# Shaping a minibinder against a Corynebacterium hemerythrin-like protein

Target sequence: MEALRRHIYLEEEIVFPHLQRGTLMMPLMVMREEHGQLWQRIDAHAESVQNQSGEPNKVEEICPEILALLDRHNQKEEPIIYPHMDADLSSDDQEKIRDLLAGGAMPSDWVCEAMR

Starting binder: PPSPEEKLYERLAEEGLDRNPEFSSSDLYIYVSLEFREVMGGKSPDHRLMYRVVYRSIARRRAQ

Co-folded model of the target and the binder:
């Protein structure tokens, strides 16, 4: 789950700001909304695990609801957004992305924009 | 037979999974895109082909 939070951070803080113009404005708004839905599900899952609920299927299933939502999100994001994502990235942006992909820390108090 | 560029996508995807076996398809896609541009002097990848190779590499690793 932390890798998914880090991925959302990478997109909203590094990638999306370069693309928020023209024909991508509407698709990016949809992506940010879906990031909010994912974030809520991740938080609910984390609360369930922390509370140690007696629902073994929920823990063992590795949150199939999150996976289904993520799959629908990716099916929209990948063909529409990703072909444009590397057009305007600076060398500093690229280094930040590489660090995050290598497991670098995101700010611990960061939340996706839709959850603010 | 795969083109030289398709072979490069596969090599980069496999290197990414060697570094981080837990990469999602989206994270591996980003990794390969950046590494391809670095190796190819700023040339943009064929995103549809690269996407297909990324998913194929992940599927192969999960089958092992």
């Amino acid at each position: 789950m932390e890798a998914l939070r880090r991925h959302i951070y990478l997109e909203e803080e590094i990638v999306f700001p370069h693309l928020q113009r023209g024909t991508l404005m509407m698709p990016l708004m949809v992506m940010r909304e879906e990031h909010g839905q994912l974030w809520q599900r991740i938080d609910a899952h984390a609360e369930s695990v922390q509370n140690q609920s007696g629902e073994p299927n929920k823990v063992e299933e590795i949150c199939p609801e999150i996976l289904a939502l993520l799959d629908r999100h990716n099916q929209k994001e990948e063909p529409i957004i990703y072909p444009h994502m590397d057009a305007d990235l600076s060398s500093d942006d690229q280094e930040k992305i590489r660090d995050l992909l290598a497991g670098g820390a995101m700010p611990s108090d960061w939340v996706c924009e839709a959850m603010r | 037979p795969p083109s030289p560029e398709e072979k490069l996508y596969e090599r980069l995807a496999e290197e990414g999974l060697d570094r981080n076996p837990e990469f999602s398809s989206s994270d591996l896609y980003i990794y390969v895109s950046l590494e391809f541009r670095e190796v190819m002097g700023g040339k943009s990848p064929d995103h549809r082909l690269m996407y297909r190779v990324v998913y194929r590499s992940i599927a192969r690793r999960r089958a092992q």

The target is a hemerythrin HHE cation binding domain-containing protein from Corynebacterium, possibly a single domain of it. The site is mostly helical, with acidic Glu78, a loop bearing Asp86, basic Arg98, and nonpolar surface from Tyr82, Met85, Ile97 and Leu101. The 64-residue binder meets it mainly through helices 2 and 3.

All structures and binding effects here are computed, not measured. Replacements are always in the binder, and each variant is compared with the working design, the best so far.

## p.Asp27Ser

Q: What is the expected effect of p.Asp27Ser on binding?

A: Binding is likely much impaired. The binder's Asp27, in helix 2, hydrogen-bonds to target His7 and rests against His7 and Leu101. Serine is shorter and uncharged, so it may fail to reach the histidine. The variant has no reliable placement on the target, and Asp27 stays.

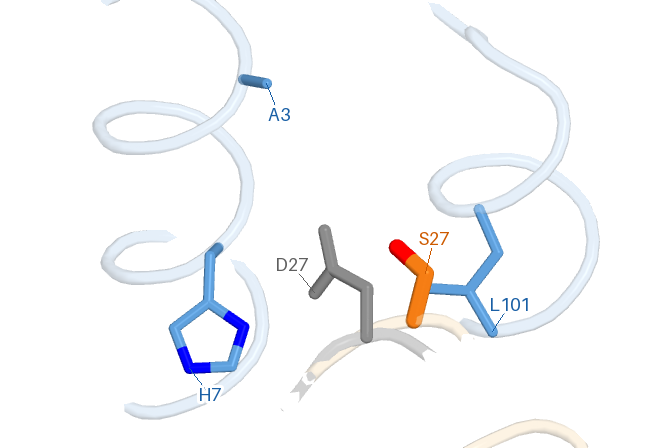
p.Asp27Ser laid onto the earlier pose near target Ala3, His7 and Leu101, with the old side chain gray, the new orange and target residues blue. Dashes in these pictures mark polar contacts in a single prediction; the text counts only contacts that most of the models share.

## p.Ser33Val, p.Glu38Leu and p.Pro45Arg

Q: With p.Ser33Val, p.Glu38Leu and p.Pro45Arg, is the binder predicted to attach better?

A: No, far less well, and the set is dropped. In helix 2, Ser33 hydrogen-bonds to target Asp86 and Glu38 grazes Arg98; the loop residue Pro45 brushes Asp86. Valine and leucine remove polar groups beside charged partners, a plausible cost, but the complex is too uncertain to blame any one replacement.

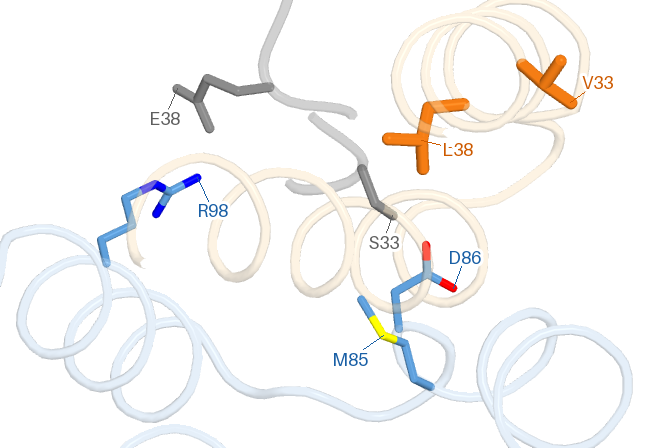
p.Ser33Val and p.Glu38Leu laid onto the earlier pose, with target Met85, Asp86 and Arg98.

## p.Tyr31Met, p.Arg37Tyr and p.Pro45His

Q: Does the variant with p.Tyr31Met, p.Arg37Tyr and p.Pro45His gain or lose predicted affinity?

A: It loses predicted affinity and is set aside. The binder's Tyr31 and Pro45 only skim target Leu101 and Asp86, respectively, whereas Arg37 in helix 2 forms a salt bridge with Asp86. Tyrosine cannot supply that charge, though without a dependable model the cause remains open.

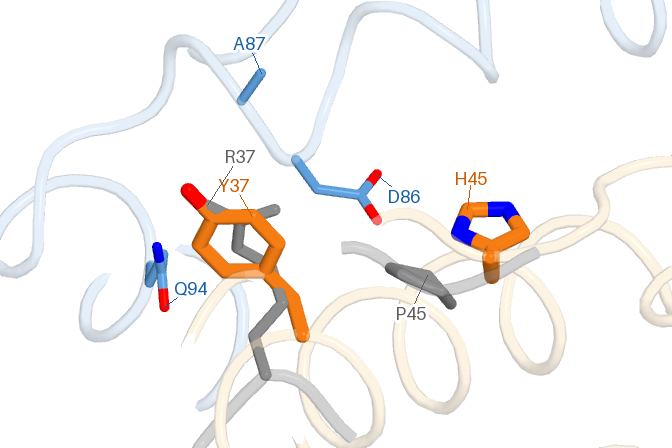
p.Arg37Tyr and p.Pro45His with target Asp86, Ala87 and Gln94.

## p.Phe23Trp, p.Ser33His and p.Arg37Tyr

Q: What outcome is expected from p.Phe23Trp, p.Ser33His and p.Arg37Tyr?

A: Binding is likely comparable, so the working design stands. In the binder's loop, Trp23 keeps phenylalanine's contact with target Leu101 and adds a hydrogen bond to its backbone. His33 preserves the bond to Asp86 and reaches Met85, while Tyr37 gives up the salt bridge and only brushes Asp86 and Gln94.

Elsewhere, the binder's Ser26 leaves Glu78 and Tyr82 for His7, Asp27 eases off His7 and pairs with Arg6, and Ile30 meets Ile97. Gains and losses may cancel. Tyr37 is evidently tolerable in some company.

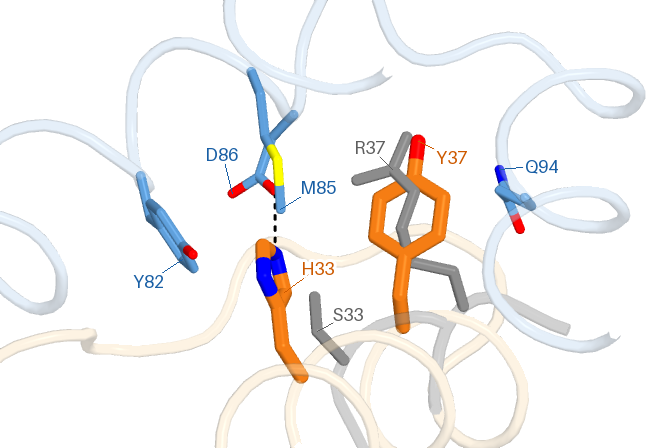
p.Ser33His and p.Arg37Tyr with target Tyr82, Met85, Asp86 and Gln94.

## p.His47Ile

Q: Does p.His47Ile make the modelled binder attach better?

A: No, it attaches less well in the prediction, and His47 is retained. This helix 3 residue lies against target Pro83. A flat, polar ring may suit that spot better than branched isoleucine, although the variant yields no trustworthy arrangement to inspect.

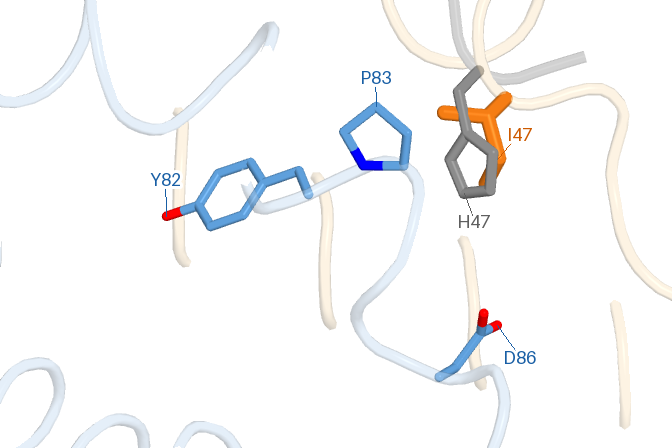
p.His47Ile with target Tyr82, Pro83 and Asp86.

## p.Glu10Asp, p.Arg37Met and p.Tyr55Lys

Q: Do p.Glu10Asp, p.Arg37Met and p.Tyr55Lys raise or lower computed affinity?

A: They lower computed affinity and are not kept. Glu10, in binder helix 1, has no lasting target contact. Met37 cannot reproduce the salt bridge to target Asp86, and flexible Lys55 replaces a helix 3 tyrosine that hydrogen-bonds to Glu78. Either could matter, but the binding geometry is unresolved.

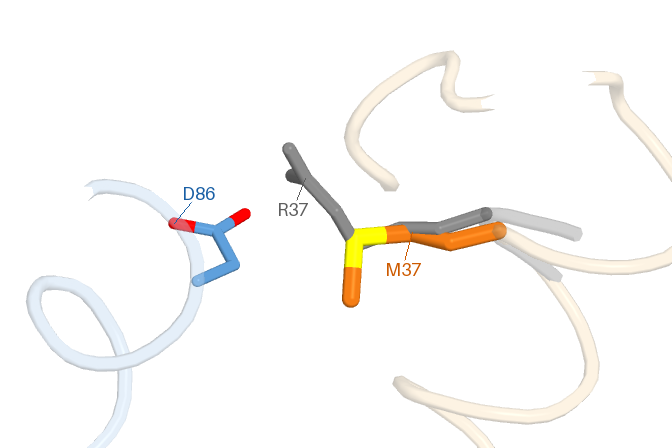
p.Arg37Met with target Asp86.

## p.Arg37Met

Q: What is expected of p.Arg37Met alone?

A: Binding is likely much impaired, and the working design is unchanged. Methionine retains much of arginine's length but none of its charge, and the variant finds no convincing position on the target. The inference is that target Asp86 needs the salt bridge here, where nothing else is added to compensate.

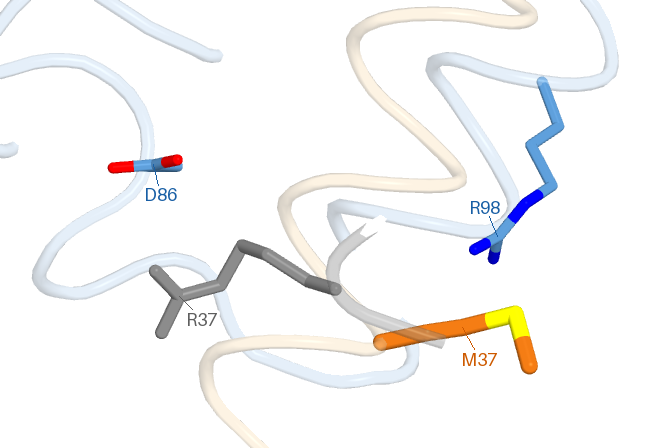
p.Arg37Met laid onto the earlier pose, with target Asp86 and Arg98.

## p.Ser26Asn, p.His47Tyr and p.Tyr55Met

Q: Is attachment predicted to improve after p.Ser26Asn, p.His47Tyr and p.Tyr55Met?

A: No, it is predicted to be far weaker, and the variant is discarded. The binder's Ser26, in helix 2, sits against target Tyr82 and, like Tyr55, hydrogen-bonds to Glu78. Asparagine may crowd that space, methionine lacks the hydroxyl, and Tyr47 brings a larger ring to Pro83. The uncertain complex cannot separate these possibilities.

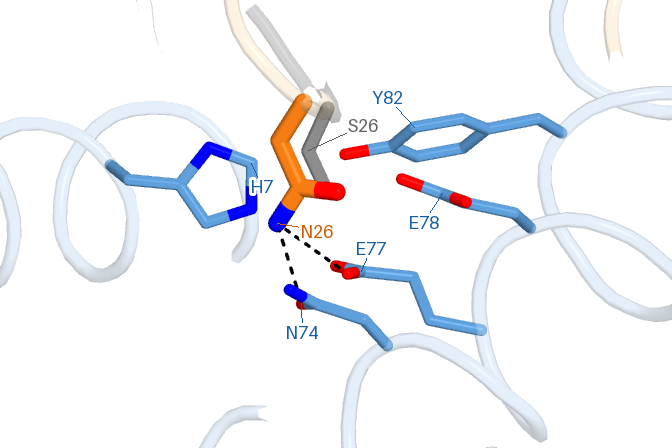
p.Ser26Asn with target His7, Asn74, Glu77, Glu78 and Tyr82.

## p.Phe23Tyr

Q: Does p.Phe23Tyr gain or lose predicted affinity?

A: Neither; predicted affinity is roughly conserved, and Phe23 stays. Tyrosine keeps the contact with target Leu101 and hydrogen-bonds to its backbone, while the binder's Ser26 gains a bond to Tyr82. Extra hydrogen bonds need not help, perhaps because they merely replace bonds to water.

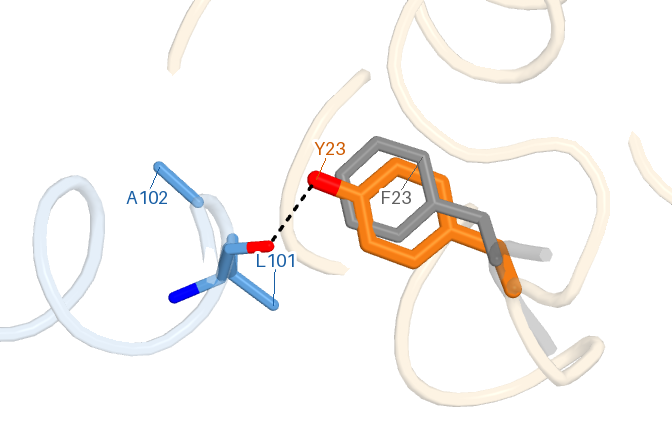
p.Phe23Tyr with target Leu101 and Ala102.

## p.Leu34Met, p.Glu35Lys and p.Arg37Lys

Q: How is binding expected to respond to p.Leu34Met, p.Glu35Lys and p.Arg37Lys?

A: It is likely impaired, so these helix 2 replacements are dropped. Leu34 nestles against target Gln94, Ile97 and Arg98, and Glu35 forms a salt bridge with Arg98. Lys35 would turn that attraction into repulsion, while Met34 and Lys37 are milder changes. Charge reversal is a reasonable suspect, but no firm model confirms it.

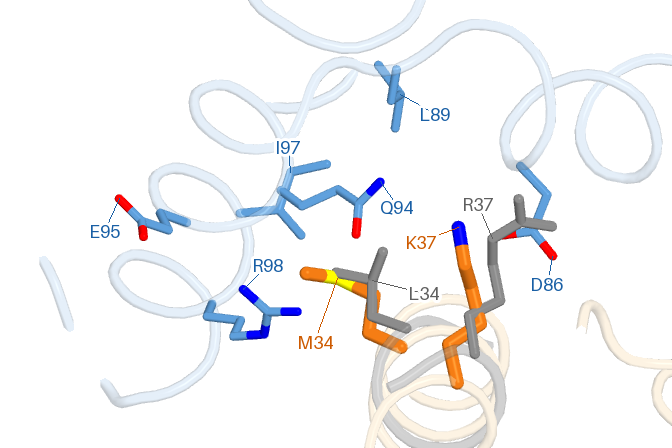
p.Leu34Met and p.Arg37Lys with target Asp86, Leu89, Gln94, Glu95, Ile97 and Arg98.

## p.Tyr29Gln, p.Ser33Asn and p.Ser44Arg

Q: After p.Tyr29Gln, p.Ser33Asn and p.Ser44Arg, is the binder predicted to attach better?

A: Yes, it attaches better in the prediction and becomes the working design. In helix 2, Gln29 keeps tyrosine's contact with target Tyr82 and adds a hydrogen bond to Glu78. Asn33 rests against Asp86 without serine's hydrogen bond.

The binder's loop residue Ser44 has no steady partner, but Arg44 forms a salt bridge with Asp86, hydrogen-bonds to the Pro83 backbone and touches Ala87. The backbone of the binder's Leu34 also bonds to Arg98. Both acidic target residues gain partners, which may explain the result, though credit belongs to the set.

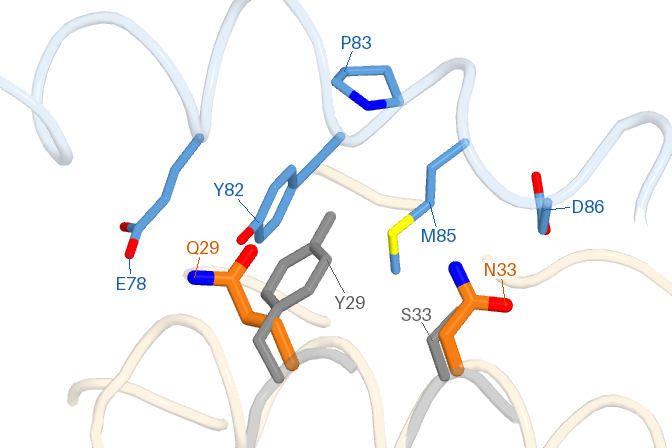
p.Tyr29Gln and p.Ser33Asn with target Glu78, Tyr82, Pro83, Met85 and Asp86.

## p.Arg37Met alongside Gln29, Asn33 and Arg44

Q: In this working design, does p.Arg37Met gain or lose predicted affinity?

A: It gains a great deal of predicted affinity and is carried forward. The binder's Arg37 here touches target Asp86 and hydrogen-bonds to its backbone, while Arg44 supplies the salt bridge. Met37 keeps the touch, and the binder's His47 gains a hydrogen bond to Asp86.

The same replacement is very costly in the starting design. Plausibly, Arg44 makes the charge at 37 redundant, and methionine relieves crowding of like charges. A replacement's value depends on its neighbours.

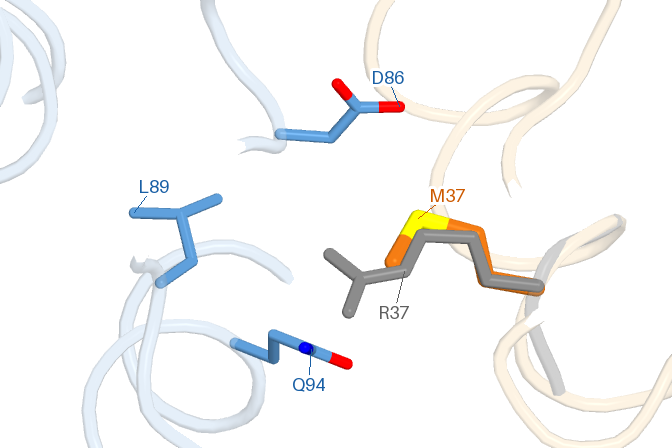
p.Arg37Met with target Asp86, Leu89 and Gln94.

## p.Ile30Ala, p.Tyr51Phe and p.Tyr55Ser

Q: What is the expected outcome of p.Ile30Ala, p.Tyr51Phe and p.Tyr55Ser?

A: Binding is likely much impaired, and none is kept. Ile30, in helix 2, spans target Tyr82, Met85 and Leu101, whereas alanine reaches only Met85. In helix 3, Phe51 still lies against Glu78, but Ser55 loses tyrosine's hold on it.

The binder's Ser26 swaps its hydrogen bond from Asn74 to Glu77, Gln29 loses its bond to Glu78, and Arg44 its bond to Pro83. Shrinking side chains appears to loosen the wider interface.

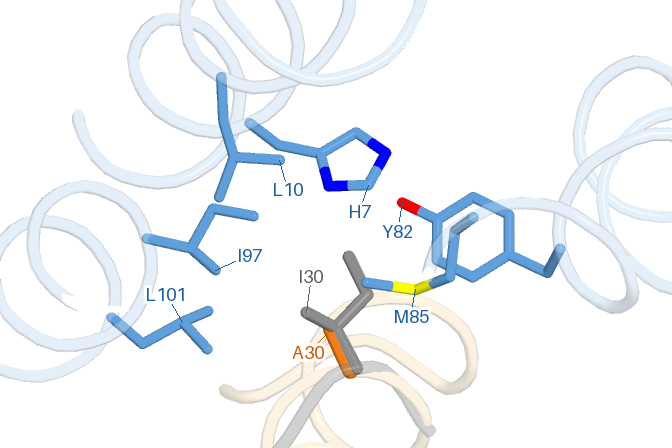
p.Ile30Ala with target His7, Leu10, Tyr82, Met85, Ile97 and Leu101.

## p.Tyr55Trp

Q: Does p.Tyr55Trp give better predicted attachment?

A: No, predicted attachment is weaker, so Tyr55 remains. Tryptophan still hydrogen-bonds to target Glu78 but no longer lies snugly against it, and the binder's Gln29 loses its hold on Glu78 too. The larger ring seems to disturb the group around this glutamate.

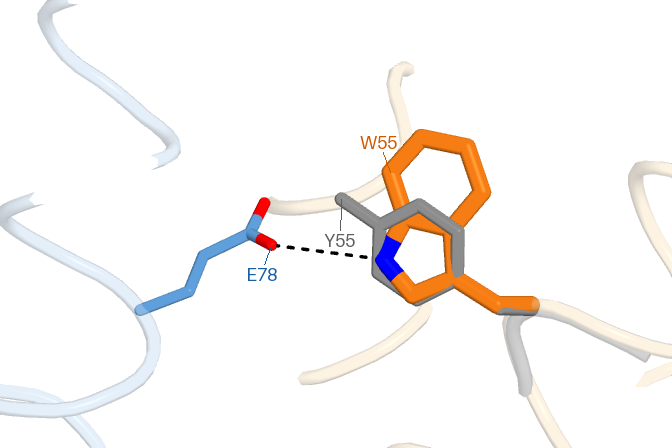
p.Tyr55Trp with target Glu78.

## p.Pro4Ala, p.Ser25Thr and p.Tyr51Arg

Q: Do p.Pro4Ala, p.Ser25Thr and p.Tyr51Arg gain or lose computed affinity?

A: They gain computed affinity, and all enter the working design. Position 4, in binder helix 1, makes no steady target contact either way. Thr25, in helix 2, keeps serine's hydrogen bond to target Glu78. Where Tyr51 simply leans on Glu78, Arg51 adds a salt bridge to it and a hydrogen bond to Gln75, and the binder's Tyr55 now bonds to Gln75 too. Charge pairing is an attractive explanation, though Arg51 is not tested alone.

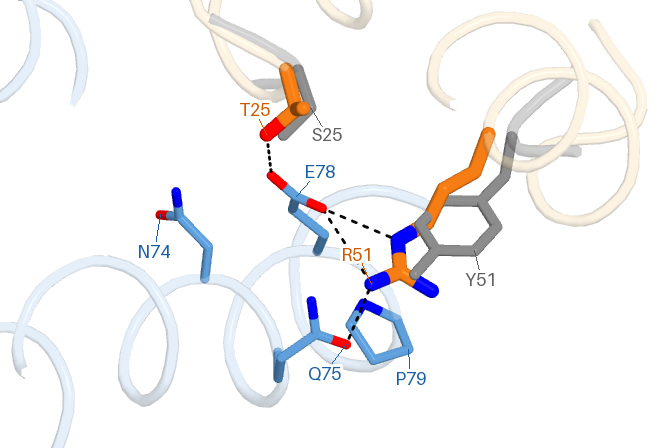
p.Tyr51Arg and p.Ser25Thr with target Asn74, Gln75, Glu78 and Pro79.

## p.Ile30Leu, p.Glu35Ile and p.Arg51Glu

Q: What should be expected from p.Ile30Leu, p.Glu35Ile and p.Arg51Glu?

A: Binding is likely much impaired, and the variant is rejected. The binder sits differently, with Leu30 against target Glu78 instead of Tyr82, Met85 and Leu101. Ile35 loses the salt bridge to Arg98, and Glu51, perhaps repelled by Glu78, has no steady partner. With both charge pairs gone, leucine itself cannot be judged.

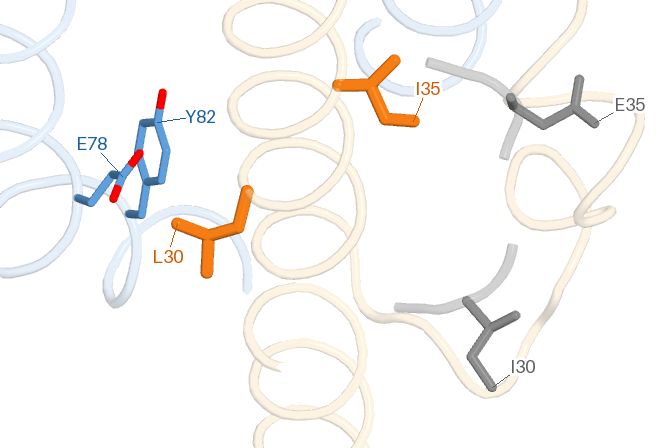
p.Ile30Leu and p.Glu35Ile, with the old binder laid onto the new pose, near target Glu78 and Tyr82.

## p.Tyr55His

Q: Is the binder predicted to attach better with p.Tyr55His?

A: No, far less well, and the working design stands. The binder's Tyr55 lies against target Glu78 and hydrogen-bonds to both it and Gln75. Histidine is shorter and may not span the gap, though its placement is unreliable. Since tryptophan also fares worse, tyrosine's particular reach and shape seem to matter.

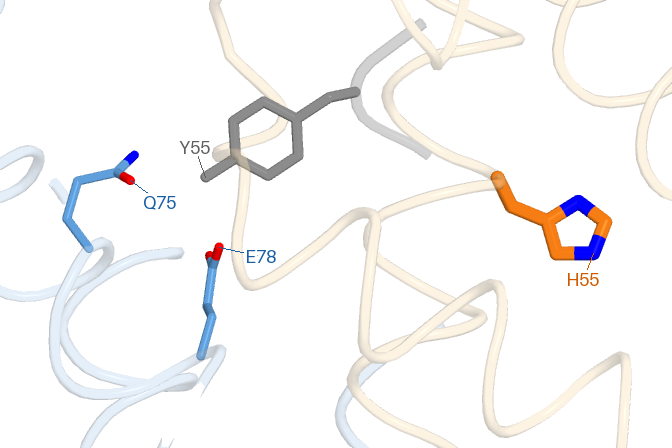
p.Tyr55His laid onto the earlier pose, with target Gln75 and Glu78.

## p.Tyr31Phe, p.Leu34Tyr and p.Arg44His

Q: Does the variant with p.Tyr31Phe, p.Leu34Tyr and p.Arg44His gain or lose predicted affinity?

A: It loses much predicted affinity and is not adopted. The binder's Tyr31 only grazes target Leu101. Tyr34 may be too bulky for leucine's place against Gln94, Ile97 and Arg98, and short, mostly neutral His44 is unlikely to preserve the salt bridge to Asp86. No dependable complex emerges to apportion the loss.

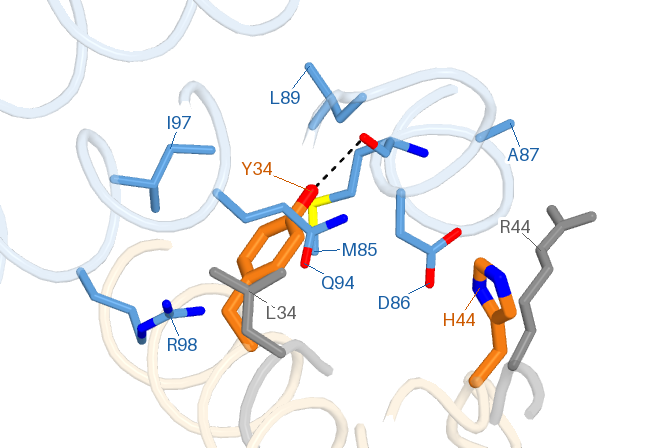
p.Leu34Tyr and p.Arg44His with target Met85, Asp86, Ala87, Leu89, Gln94, Ile97 and Arg98.

## The resulting design

The best design overall: PPSAEEKLYERLAEEGLDRNPEFSTSDLQIYVNLEFMEVMGGKRPDHRLMRRVVYRSIARRRAQ

It carries p.Pro4Ala, p.Ser25Thr, p.Tyr29Gln, p.Ser33Asn, p.Arg37Met, p.Ser44Arg and p.Tyr51Arg. It is predicted to bind far better than the start, with a confidently modelled interface.

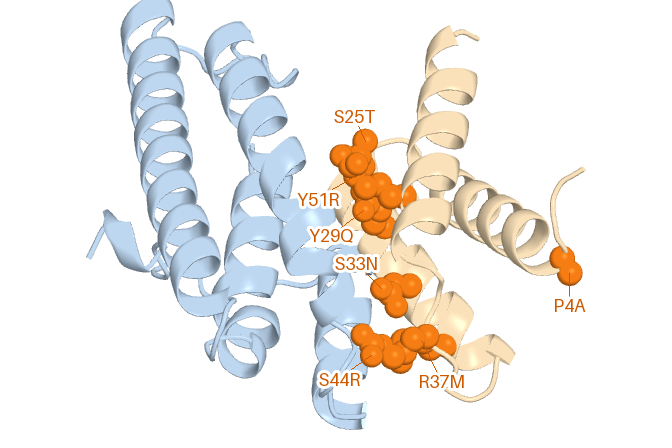
The whole final complex, with the target pale blue, the binder pale orange and side chains that differ from the start as orange spheres.

## What this target wants

The predictions favor well-placed partners for the target's acidic residues. Glu78 takes a positive charge from binder Arg51 and hydrogen bonds from Thr25, Ser26, Gln29 and Tyr55. Asp86 pairs with Arg44 and hydrogen-bonds to Asn33 and His47; with that arrangement available, neutral methionine is preferred to arginine at 37.

Between them, the models favor nonpolar Ile30 against target Tyr82, Met85 and Leu101, and Leu34 against Ile97 and its neighbours. Position 23 accepts several aromatic rings beside Leu101. Acidic Asp27 serves target His7, and Glu35 serves Arg98.

The predictions discourage serine at 27, isoleucine at 47, tryptophan or histidine at 55, and removing Asp86's positive partner without compensation. On the weaker evidence of combined replacements, they also discourage shrinking 30, enlarging 34, and placing like charges opposite Glu78 or Arg98.